# Reading an Antibody Interface on a Bacterial Transcriptional Regulator

Target, a helix-turn-helix transcriptional regulator from Lactobacillaceae: MKINDILTRELKDPKFAEAYHADKEKSASALALYHTREEAGLTQADLAERANVPQSTIARIERGDNVTFDKLAEIAHAMGKTIKIEFTQ

Starting antibody, heavy (HC) and light (LC) variable domains, each numbered sequentially: VH: EVQLVESGGGLVKPGGSLRLSCAASGYTVSDYYTHWVRQAPGKGLEWIGYIHAKLDSIHYNEKFKTRFTISVDKAKNSAYLQMNSLRAEDTAVYYCTRADKANGTLLYWGQGTLVTVSS VL: DIQMTQSPSSLSASVGDRVTITCRASEDVGLDLAWYQQKPGKVPKLLIYDADKLQTGVPSRFSGTGSGTDYTLTISSLQPEDVATYFCQQFSLGTYTFGQGTKLEIK

Co-folded model of the target and the binder:
Amino acid sequence: MKINDILTRELKDPKFAEAYHADKEKSASALALYHTREEAGLTQADLAERANVPQSTIARIERGDNVTFDKLAEIAHAMGKTIKIEFTQ
Amino acid sequence: EVQLVESGGGLVKPGGSLRLSCAASGYTVSDYYTHWVRQAPGKGLEWIGYIHAKLDSIHYNEKFKTRFTISVDKAKNSAYLQMNSLRAEDTAVYYCTRADKANGTLLYWGQGTLVTVSS
Amino acid sequence: DIQMTQSPSSLSASVGDRVTITCRASEDVGLDLAWYQQKPGKVPKLLIYDADKLQTGVPSRFSGTGSGTDYTLTISSLQPEDVATYFCQQFSLGTYTFGQGTKLEIK
Repeated sequence: MKINDILTRELKDPKFAEAYHADKEKSASALALYHTREEAGLTQADLAERANVPQSTIARIERGDNVTFDKLAEIAHAMGKTIKIEFTQ
Repeated sequence: EVQLVESGGGLVKPGGSLRLSCAASGYTVSDYYTHWVRQAPGKGLEWIGYIHAKLDSIHYNEKFKTRFTISVDKAKNSAYLQMNSLRAEDTAVYYCTRADKANGTLLYWGQGTLVTVSS
Repeated sequence: DIQMTQSPSSLSASVGDRVTITCRASEDVGLDLAWYQQKPGKVPKLLIYDADKLQTGVPSRFSGTGSGTDYTLTISSLQPEDVATYFCQQFSLGTYTFGQGTKLEIK
């Protein structure tokens, strides 16, 4: 399944497009954490133990809940990663 | 059964050193976060630091970082708190605790050991 | 360095009263917050984890709520055995910070 094809169809709806762009930063953090953790071969429980945070915290971030930059950086460091921020159009 | 037993407390003069021990049973100490927490008489709880030996993870409250050292001896299934350059304000009951693996809270506590720093 | 401020520092209440203790963090702690009970002469005991989840074996009259910087422990109907000092604790950024404690007494 190609996610971009689904998004292209849904972004034609103006209300969907507004909601999507409003939540884009949350979605980016959630996707980045999910993919980075999966690439490292870690479960949510494994990452939580490494980062010394509750497993529920990892789960909330991956569901798209708000997270502070400092918290996300601590979690990234537990995987041997750093955070790169880019401002895009 | 998870148990932690602190020992090594006692009377020490200012400027002295003391090593506290935390003997763990019912689990492997190096597989969990072990914390040290203290409580001065009539006062609140103060976090000192933690160690997870398997993950090579150690962190201190900045207040104690230069004088206190946390370590683990896997063979004795024990954690230690080395305290140097002791002051009267270090007088307290010292606890070791094991964090819950899933949520990180301080779930299991030892009975505490009293350290008195007095001239 | 996240600071935790509890209110009140002490309080006296009657059996059956609803008791509320608040904890304010100097910055957002993201639900990484726990509550502990310490009865006189005893070691601390975990009551609430993840800000609002009841630890096993803790009576259901205890509850927690809050988010961000403001958190509350509630005892819905005070019992005589609830005489204790209560502490909140955050651990949001790898350091653990306790509030100063709230001493609860029965009138």

All structures and binding outcomes here are computed by models; nothing has been measured in a laboratory.

## CDR-H3, CDR-H1 and the Light Chain Beside Them

What happens when HC Lys101→Arg in CDR-H3 is paired with LC Leu31→Met in CDR-L1? The modelled interaction stays about the same, so the parent sequence is kept. HC Lys101 packs against the target's Glu49 and forms a salt bridge with it, and Arg101 does both as well. LC Met31 keeps Leu31's packing on the target's Arg60, while LC Asp32 gains a salt bridge to that arginine. Each substitution preserves the character of the side chain, positive in one case and hydrophobic in the other, which probably explains the small effect.

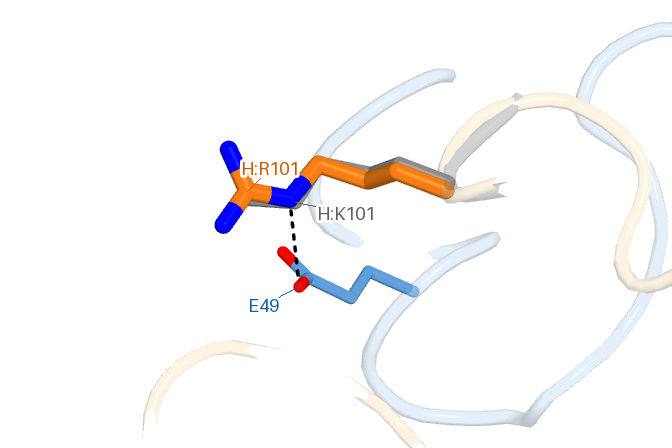
Close-up of HC Lys101→Arg (old side chain gray, new one orange), with the target's Glu49 in blue. Each close-up shows one of several predicted models, with close polar atoms joined by dashes; the text goes by what most predictions agree on, which may be fewer bonds.

Can CDR-H1 carry an acid, through HC Tyr33→Glu, while CDR-L2 takes LC Asp50→Thr? The modelled interaction gets much weaker, and the parent sequence stays. There, HC Tyr33 hydrogen-bonds to the backbone of the target's Glu49 and packs on Glu49 and Asn52, while LC Asp50 hydrogen-bonds to the target's Ser56. The model finds no dependable placement for this variant, so there are no new contacts to read. A negative HC Glu33 near the target's Glu49 would plausibly be repelled, but the pair leaves the blame unassigned.

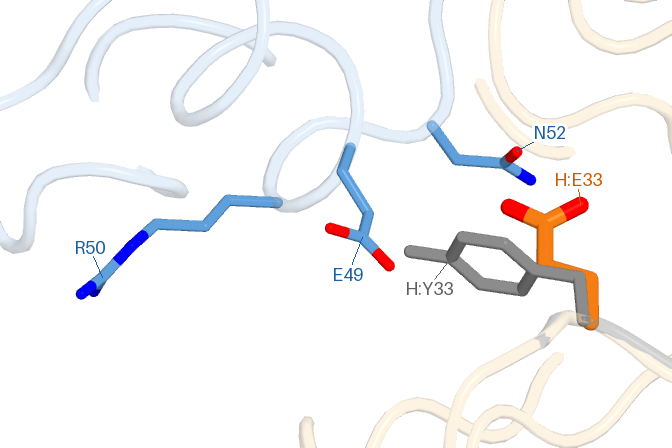
HC Tyr33→Glu, laid onto the earlier design's pose, with the target's Glu49, Arg50 and Asn52.

## The Light-Chain Loops and CDR-H3

What if two light-chain glycines gain side chains, LC Gly30→Asp in CDR-L1 and LC Gly94→His in CDR-L3? The modelled interaction gets stronger, and both substitutions enter the new parent sequence. Position 30 keeps its backbone hydrogen bond to the target's Arg60, and Asp30 adds a salt bridge to the target's Lys71. Gly94 had no steady contact with the target, whereas His94 packs on Glu74 and hydrogen-bonds to it. Opposite charges at LC Asp30 and the target's Lys71 likely help, though the two changes share the credit.

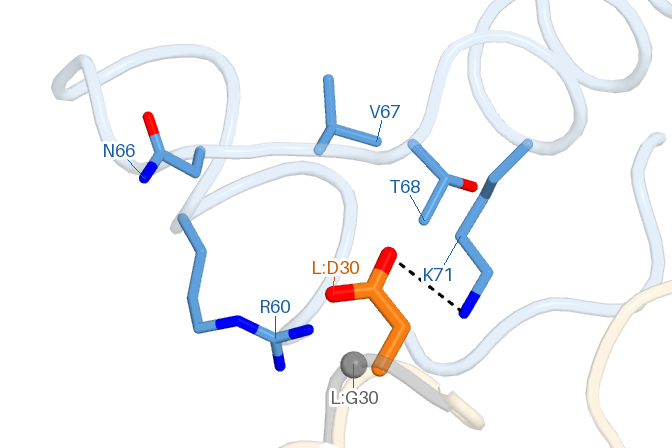
Close-up of LC Gly30→Asp, with the target's Arg60, Asn66, Val67, Thr68 and Lys71.

Is there room for HC Ala102→Thr in CDR-H3 together with LC Asp50→Tyr in CDR-L2? The modelled interaction gets much weaker, and neither change is carried forward. In the parent sequence, HC Ala102 shares a backbone-to-backbone hydrogen bond with the target's Gln55, and LC Asp50 hydrogen-bonds to Ser56. The variant again lacks a placement the model can trust. Both new side chains are larger, so crowding is possible, but no contacts are available to test that idea or separate the two.

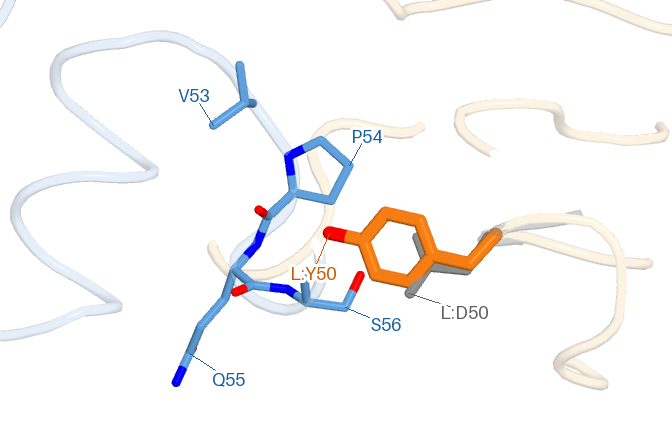
LC Asp50→Tyr, laid onto the earlier design's pose, with the target's Val53, Pro54, Gln55 and Ser56.

Does a greasy HC Asn103→Ile in CDR-H3 work alongside LC Asp28→Gly in CDR-L1? The modelled interaction gets weaker, so the parent sequence stands. HC residue 103 makes only a marginal contact with the target's Pro54, before and after. LC Asp28 packs on the target's Thr68, and Gly28, with no side chain to offer, loses that contact. Yet LC Ser92 gains a hydrogen bond to Lys71, and LC Tyr96 gains one to Asn52. The contacts alone do not explain the decline.

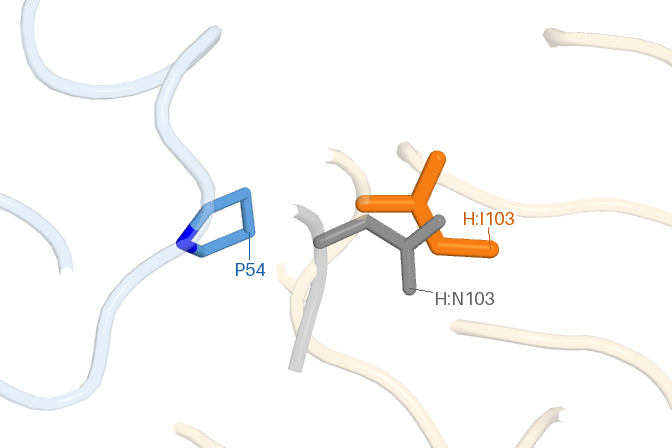
Close-up of HC Asn103→Ile, with the target's Pro54.

How do LC Val29→Gln in CDR-L1 and LC Leu93→Tyr in CDR-L3 fare together? The modelled interaction gets weaker, and the parent sequence is retained. LC Val29's faint contact with the target's Lys71 disappears. Leu93 packs on Asp70 and Lys71; Tyr93 instead makes a backbone hydrogen bond to Glu74. Nearby, LC Asp30 swaps its salt bridge with Lys71 for hydrogen bonds to Thr68, LC His94 loses its hydrogen bond to Glu74, and HC Leu55 no longer packs on Arg50. Losing the charge pairing at Lys71 may contribute, but either substitution could be responsible.

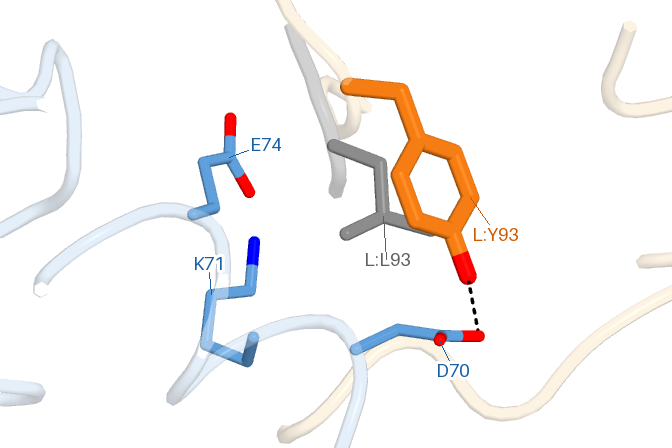
Close-up of LC Leu93→Tyr, with the target's Asp70, Lys71 and Glu74.

Must the light chain keep its acid and its histidine, or will LC Asp32→Thr in CDR-L1 and LC His94→Tyr in CDR-L3 do? The modelled interaction is essentially unchanged, and the parent sequence stays in place. LC Asp32 packs on the target's Pro54, hydrogen-bonds to Thr57 and pairs with Lys71; Thr32 retains only the packing. LC Tyr94 just grazes Glu74, where His94 packs and hydrogen-bonds. HC His52 also stops packing on Glu49. So many lost contacts would suggest a decline, and the listed interactions do not show why none is predicted.

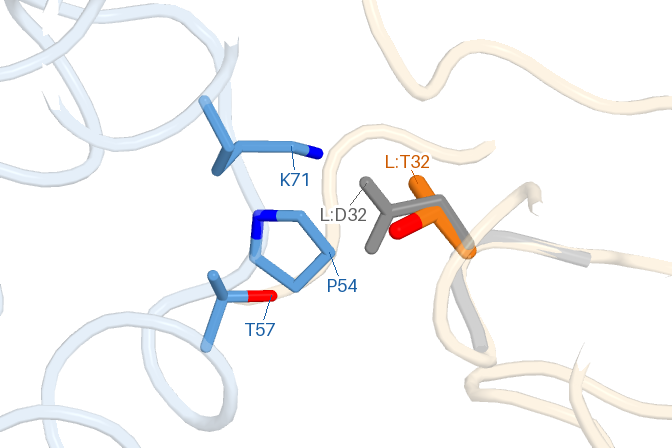
Close-up of LC Asp32→Thr, with the target's Pro54, Thr57 and Lys71.

## CDR-H1, CDR-H3 and the Light-Chain Edge

What do HC Tyr33→His in CDR-H1 and HC Gly104→Lys in CDR-H3 do to the heavy-chain side? The modelled interaction gets much stronger, and both substitutions join the parent sequence. HC His33 still packs on the target's Glu49 and Asn52, but exchanges Tyr33's hydrogen bond to the Glu49 backbone for one to Asn52. HC Gly104 had no steady contact; Lys104 packs on Glu49, Asn52 and Val53 and forms a salt bridge with Glu49. LC Tyr96 gains a hydrogen bond to Asn52, while LC Asp30 and Leu31 lose contacts with Arg60, and LC Asp32 stops packing on Pro54. A second positive charge facing Glu49 is a likely benefit, although the pair cannot be split.

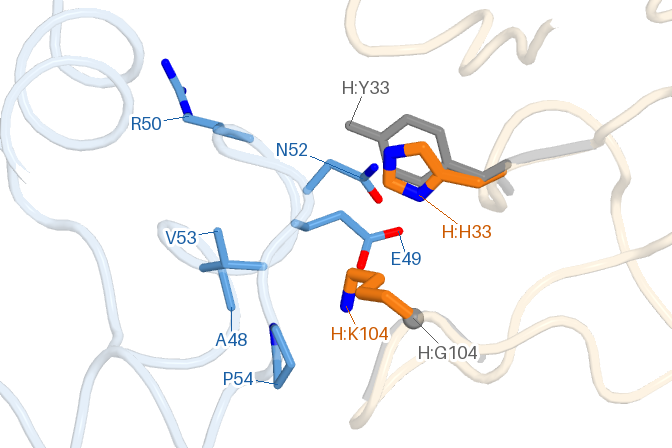
Close-up of HC Tyr33→His and HC Gly104→Lys, with the target's Ala48, Glu49, Arg50, Asn52, Val53 and Pro54.

With HC Lys104 in place, is HC Lys101 in CDR-H3 still needed, or can HC Lys101→Ile join LC Leu93→Met in CDR-L3? The modelled interaction gets weaker, and the parent sequence holds. HC Lys101 packs on the target's Glu49 and forms a salt bridge with it; Ile101 has only a slight contact there. HC His33 gains a hydrogen bond to Glu49, and LC Met93 keeps Leu93's packing on Asp70 and Glu74. The loss of positive charge is the more visible suspect, though the variant does not isolate it.

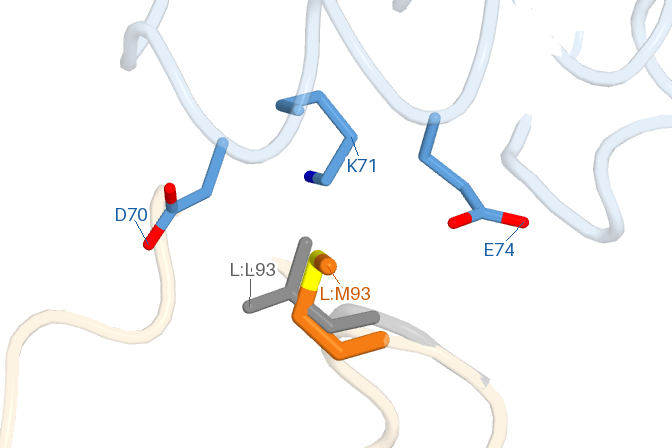
Close-up of LC Leu93→Met, with the target's Asp70, Lys71 and Glu74.

Can two light-chain acids be neutralized at once, with LC Asp28→Asn in CDR-L1 and LC Asp50→Thr in CDR-L2? The modelled interaction holds level, and the parent sequence is not replaced. LC Asp28 packs on the target's Thr68, which Asn28 touches only lightly. LC Asp50's hydrogen bond to Ser56 gives way to packing by Thr50 on Pro54. Both new side chains remain polar and modest in size, which may be why they are tolerated. LC Thr50 also appeared beside HC Glu33 in a much weaker variant; its tolerance here shifts suspicion toward that glutamate, though the parent sequence has since changed.

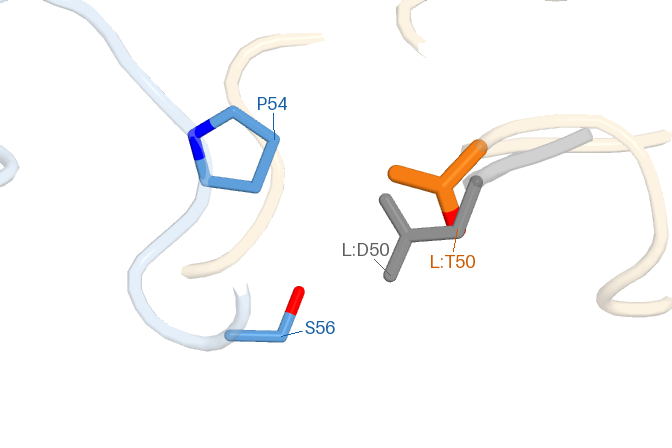
Close-up of LC Asp50→Thr, with the target's Pro54 and Ser56.

Could an aromatic ring replace the charge, using HC Lys101→Tyr in CDR-H3 with LC Tyr96→Ser in CDR-L3? The modelled interaction gets weaker, leaving the parent sequence as it was. HC Tyr101 still packs on the target's Glu49 but cannot supply Lys101's salt bridge. LC Ser96 loses Tyr96's hydrogen bond to Asn52. HC Tyr50 loses its hydrogen bond to Asn52 too, and HC Lys104 no longer packs there. The missing charge and the thinner contact around Asn52 both fit the decline, and their shares are unknown.

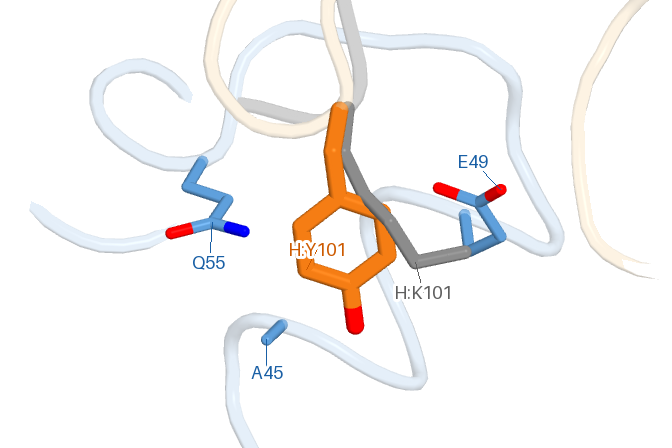
Close-up of HC Lys101→Tyr, with the target's Ala45, Glu49 and Gln55.

## CDR-H2 and CDR-L1

What does the HC Tyr50 ring in CDR-H2 contribute, if HC Tyr50→Ile is tried with LC Leu31→Ala in CDR-L1? The modelled interaction gets much weaker, and the parent sequence remains. HC Tyr50 packs on the target's Asn52 and hydrogen-bonds to it; Ile50 only brushes it. HC His33 and LC Tyr96 also lose their hydrogen bonds to Asn52. LC Leu31's slight contact with Arg60 vanishes in Ala31. Isoleucine's side chain cannot hydrogen-bond, a plausible cause of trouble beside a polar asparagine.

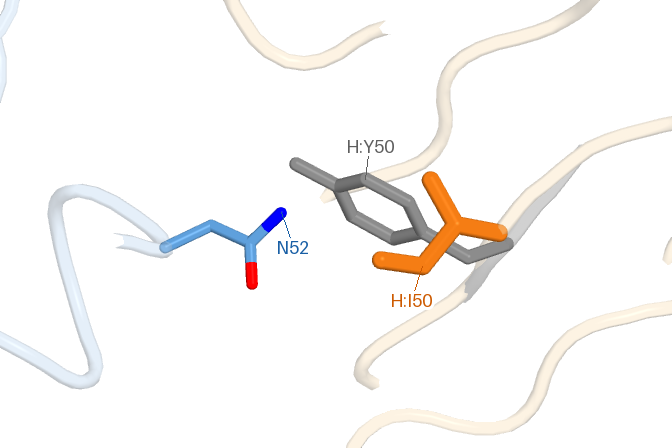
Close-up of HC Tyr50→Ile, with the target's Asn52.

Does HC Tyr50→Ile fare differently when its partner is LC Asp30→Glu in CDR-L1? The modelled interaction is again much weaker, and the parent sequence is unchanged. HC Ile50 once more has only a light contact with the target's Asn52, and HC His33 loses its hydrogen bond there. LC Glu30, by contrast, keeps Asp30's packing and salt bridge with Lys71 and adds packing and hydrogen bonds to Thr68. With HC Ile50 common to two large declines, it is the likelier cause, though neither variant tests it alone.

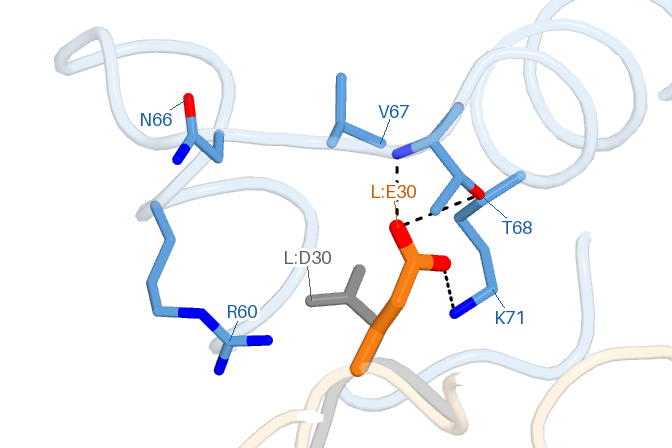
Close-up of LC Asp30→Glu, with the target's Arg60, Asn66, Val67, Thr68 and Lys71.

## CDR-H3 and CDR-H1

Can CDR-H3 reach further with HC Ala102→Met and HC Lys104→Arg? The modelled interaction gets weaker, and the parent sequence is kept. HC Met102 retains the backbone-to-backbone hydrogen bond with the target's Gln55 and adds packing on it. HC Arg104 gains packing on Pro54 and a hydrogen bond to the Val53 backbone, but loses Lys104's salt bridge with Glu49. HC Lys101 stops packing on Glu49, LC Leu93 stops packing on Glu74, and LC Tyr96 loses its hydrogen bond to Asn52. Weaker charge pairing at Glu49 may outweigh the gains.

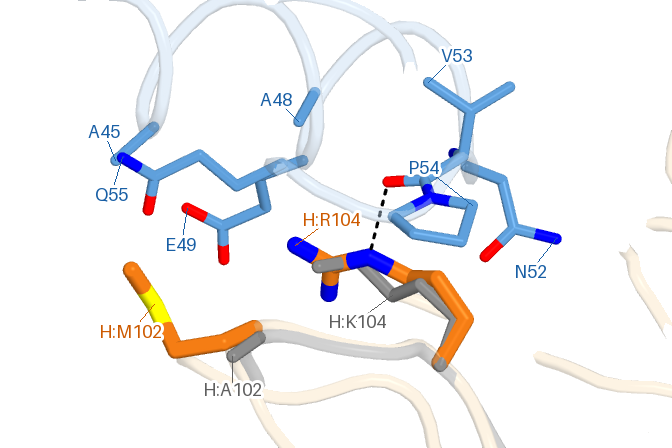
Close-up of HC Lys104→Arg and HC Ala102→Met, with the target's Ala45, Ala48, Glu49, Asn52, Val53, Pro54 and Gln55.

Is a polar side chain enough in CDR-H1, with HC His33→Gln alongside HC Ala102→Ser in CDR-H3? The modelled interaction gets much weaker, and the parent sequence stands. HC Gln33 keeps the hydrogen bond to the target's Asn52 but loses His33's packing on Glu49 and Asn52. HC Ser102 keeps the backbone bond to Gln55. HC Lys104 shifts its packing to Pro54, giving up its packing and salt bridge with Glu49, and LC Tyr96 loses its bond to Asn52. LC Leu31 and His94 gain packing on Arg60 and Asn52, respectively. Gln33 lacks an aromatic ring, which may matter, but HC Ser102 is not cleared.

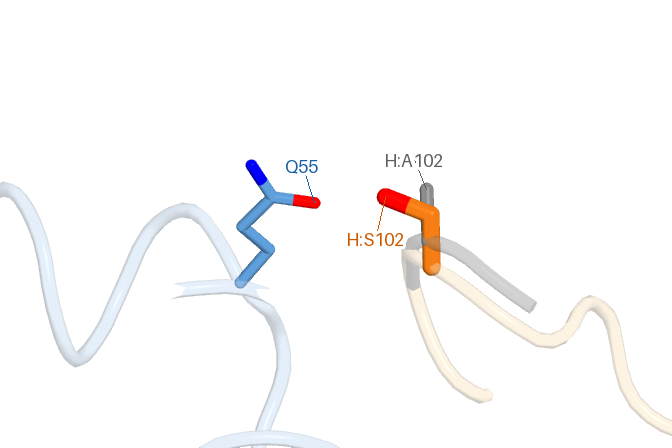
Close-up of HC Ala102→Ser, with the target's Gln55.

## The Final Design

The best design overall is the parent sequence carrying LC Gly30→Asp, LC Gly94→His, HC Tyr33→His and HC Gly104→Lys. Its modelled interaction is much stronger than the starting antibody's, and the model is moderately confident in the interface.

Final antibody, HC and LC: VH: EVQLVESGGGLVKPGGSLRLSCAASGYTVSDYHTHWVRQAPGKGLEWIGYIHAKLDSIHYNEKFKTRFTISVDKAKNSAYLQMNSLRAEDTAVYYCTRADKANKTLLYWGQGTLVTVSS VL: DIQMTQSPSSLSASVGDRVTITCRASEDVDLDLAWYQQKPGKVPKLLIYDADKLQTGVPSRFSGTGSGTDYTLTISSLQPEDVATYFCQQFSLHTYTFGQGTKLEIK

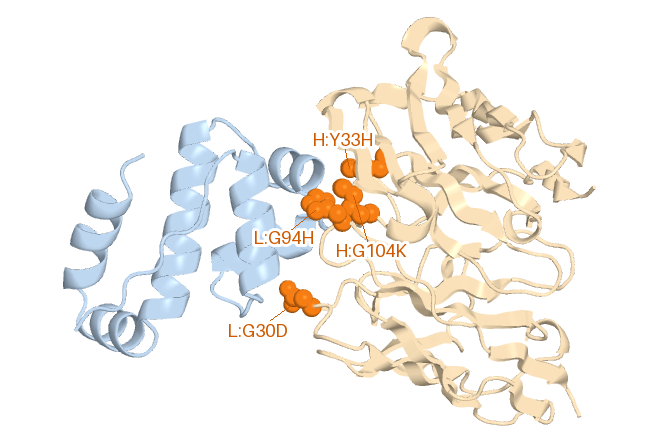
The whole final complex, target pale blue and binder pale orange, with the side chains that differ from the start as orange spheres.

## What This Target Wants from a Binder

The predictions favor positive charge facing the target's Glu49. At HC 101, lysine and arginine perform alike, while isoleucine and tyrosine appear only in weaker variants. At HC 104, lysine is favored; arginine appears once, in a weaker variant that also changes HC 102.

Around the target's Asn52, they favor an aromatic side chain that can also hydrogen-bond: histidine at HC 33 and tyrosine at HC 50. Glutamate or glutamine at HC 33, and isoleucine at HC 50, accompany large predicted losses. Tyrosine at LC 96 also looks worth keeping, on thinner evidence. Small HC Ala102 is the safer choice beside Gln55, since threonine, methionine and serine all occur in weaker variants, though never alone.

On the light chain, the predictions favor an acid at LC 30 facing the target's Lys71, and histidine at LC 94 near Glu74, although tyrosine there is tolerated. LC 31 accepts leucine or methionine. LC 28, 32 and 50 look more forgiving: asparagine, threonine and threonine, respectively, occur in variants that hold level. Tyrosine at LC 50 or LC 93 is best avoided until tested alone. Nearly every lesson here comes from paired substitutions, so single changes would be the clearest next test.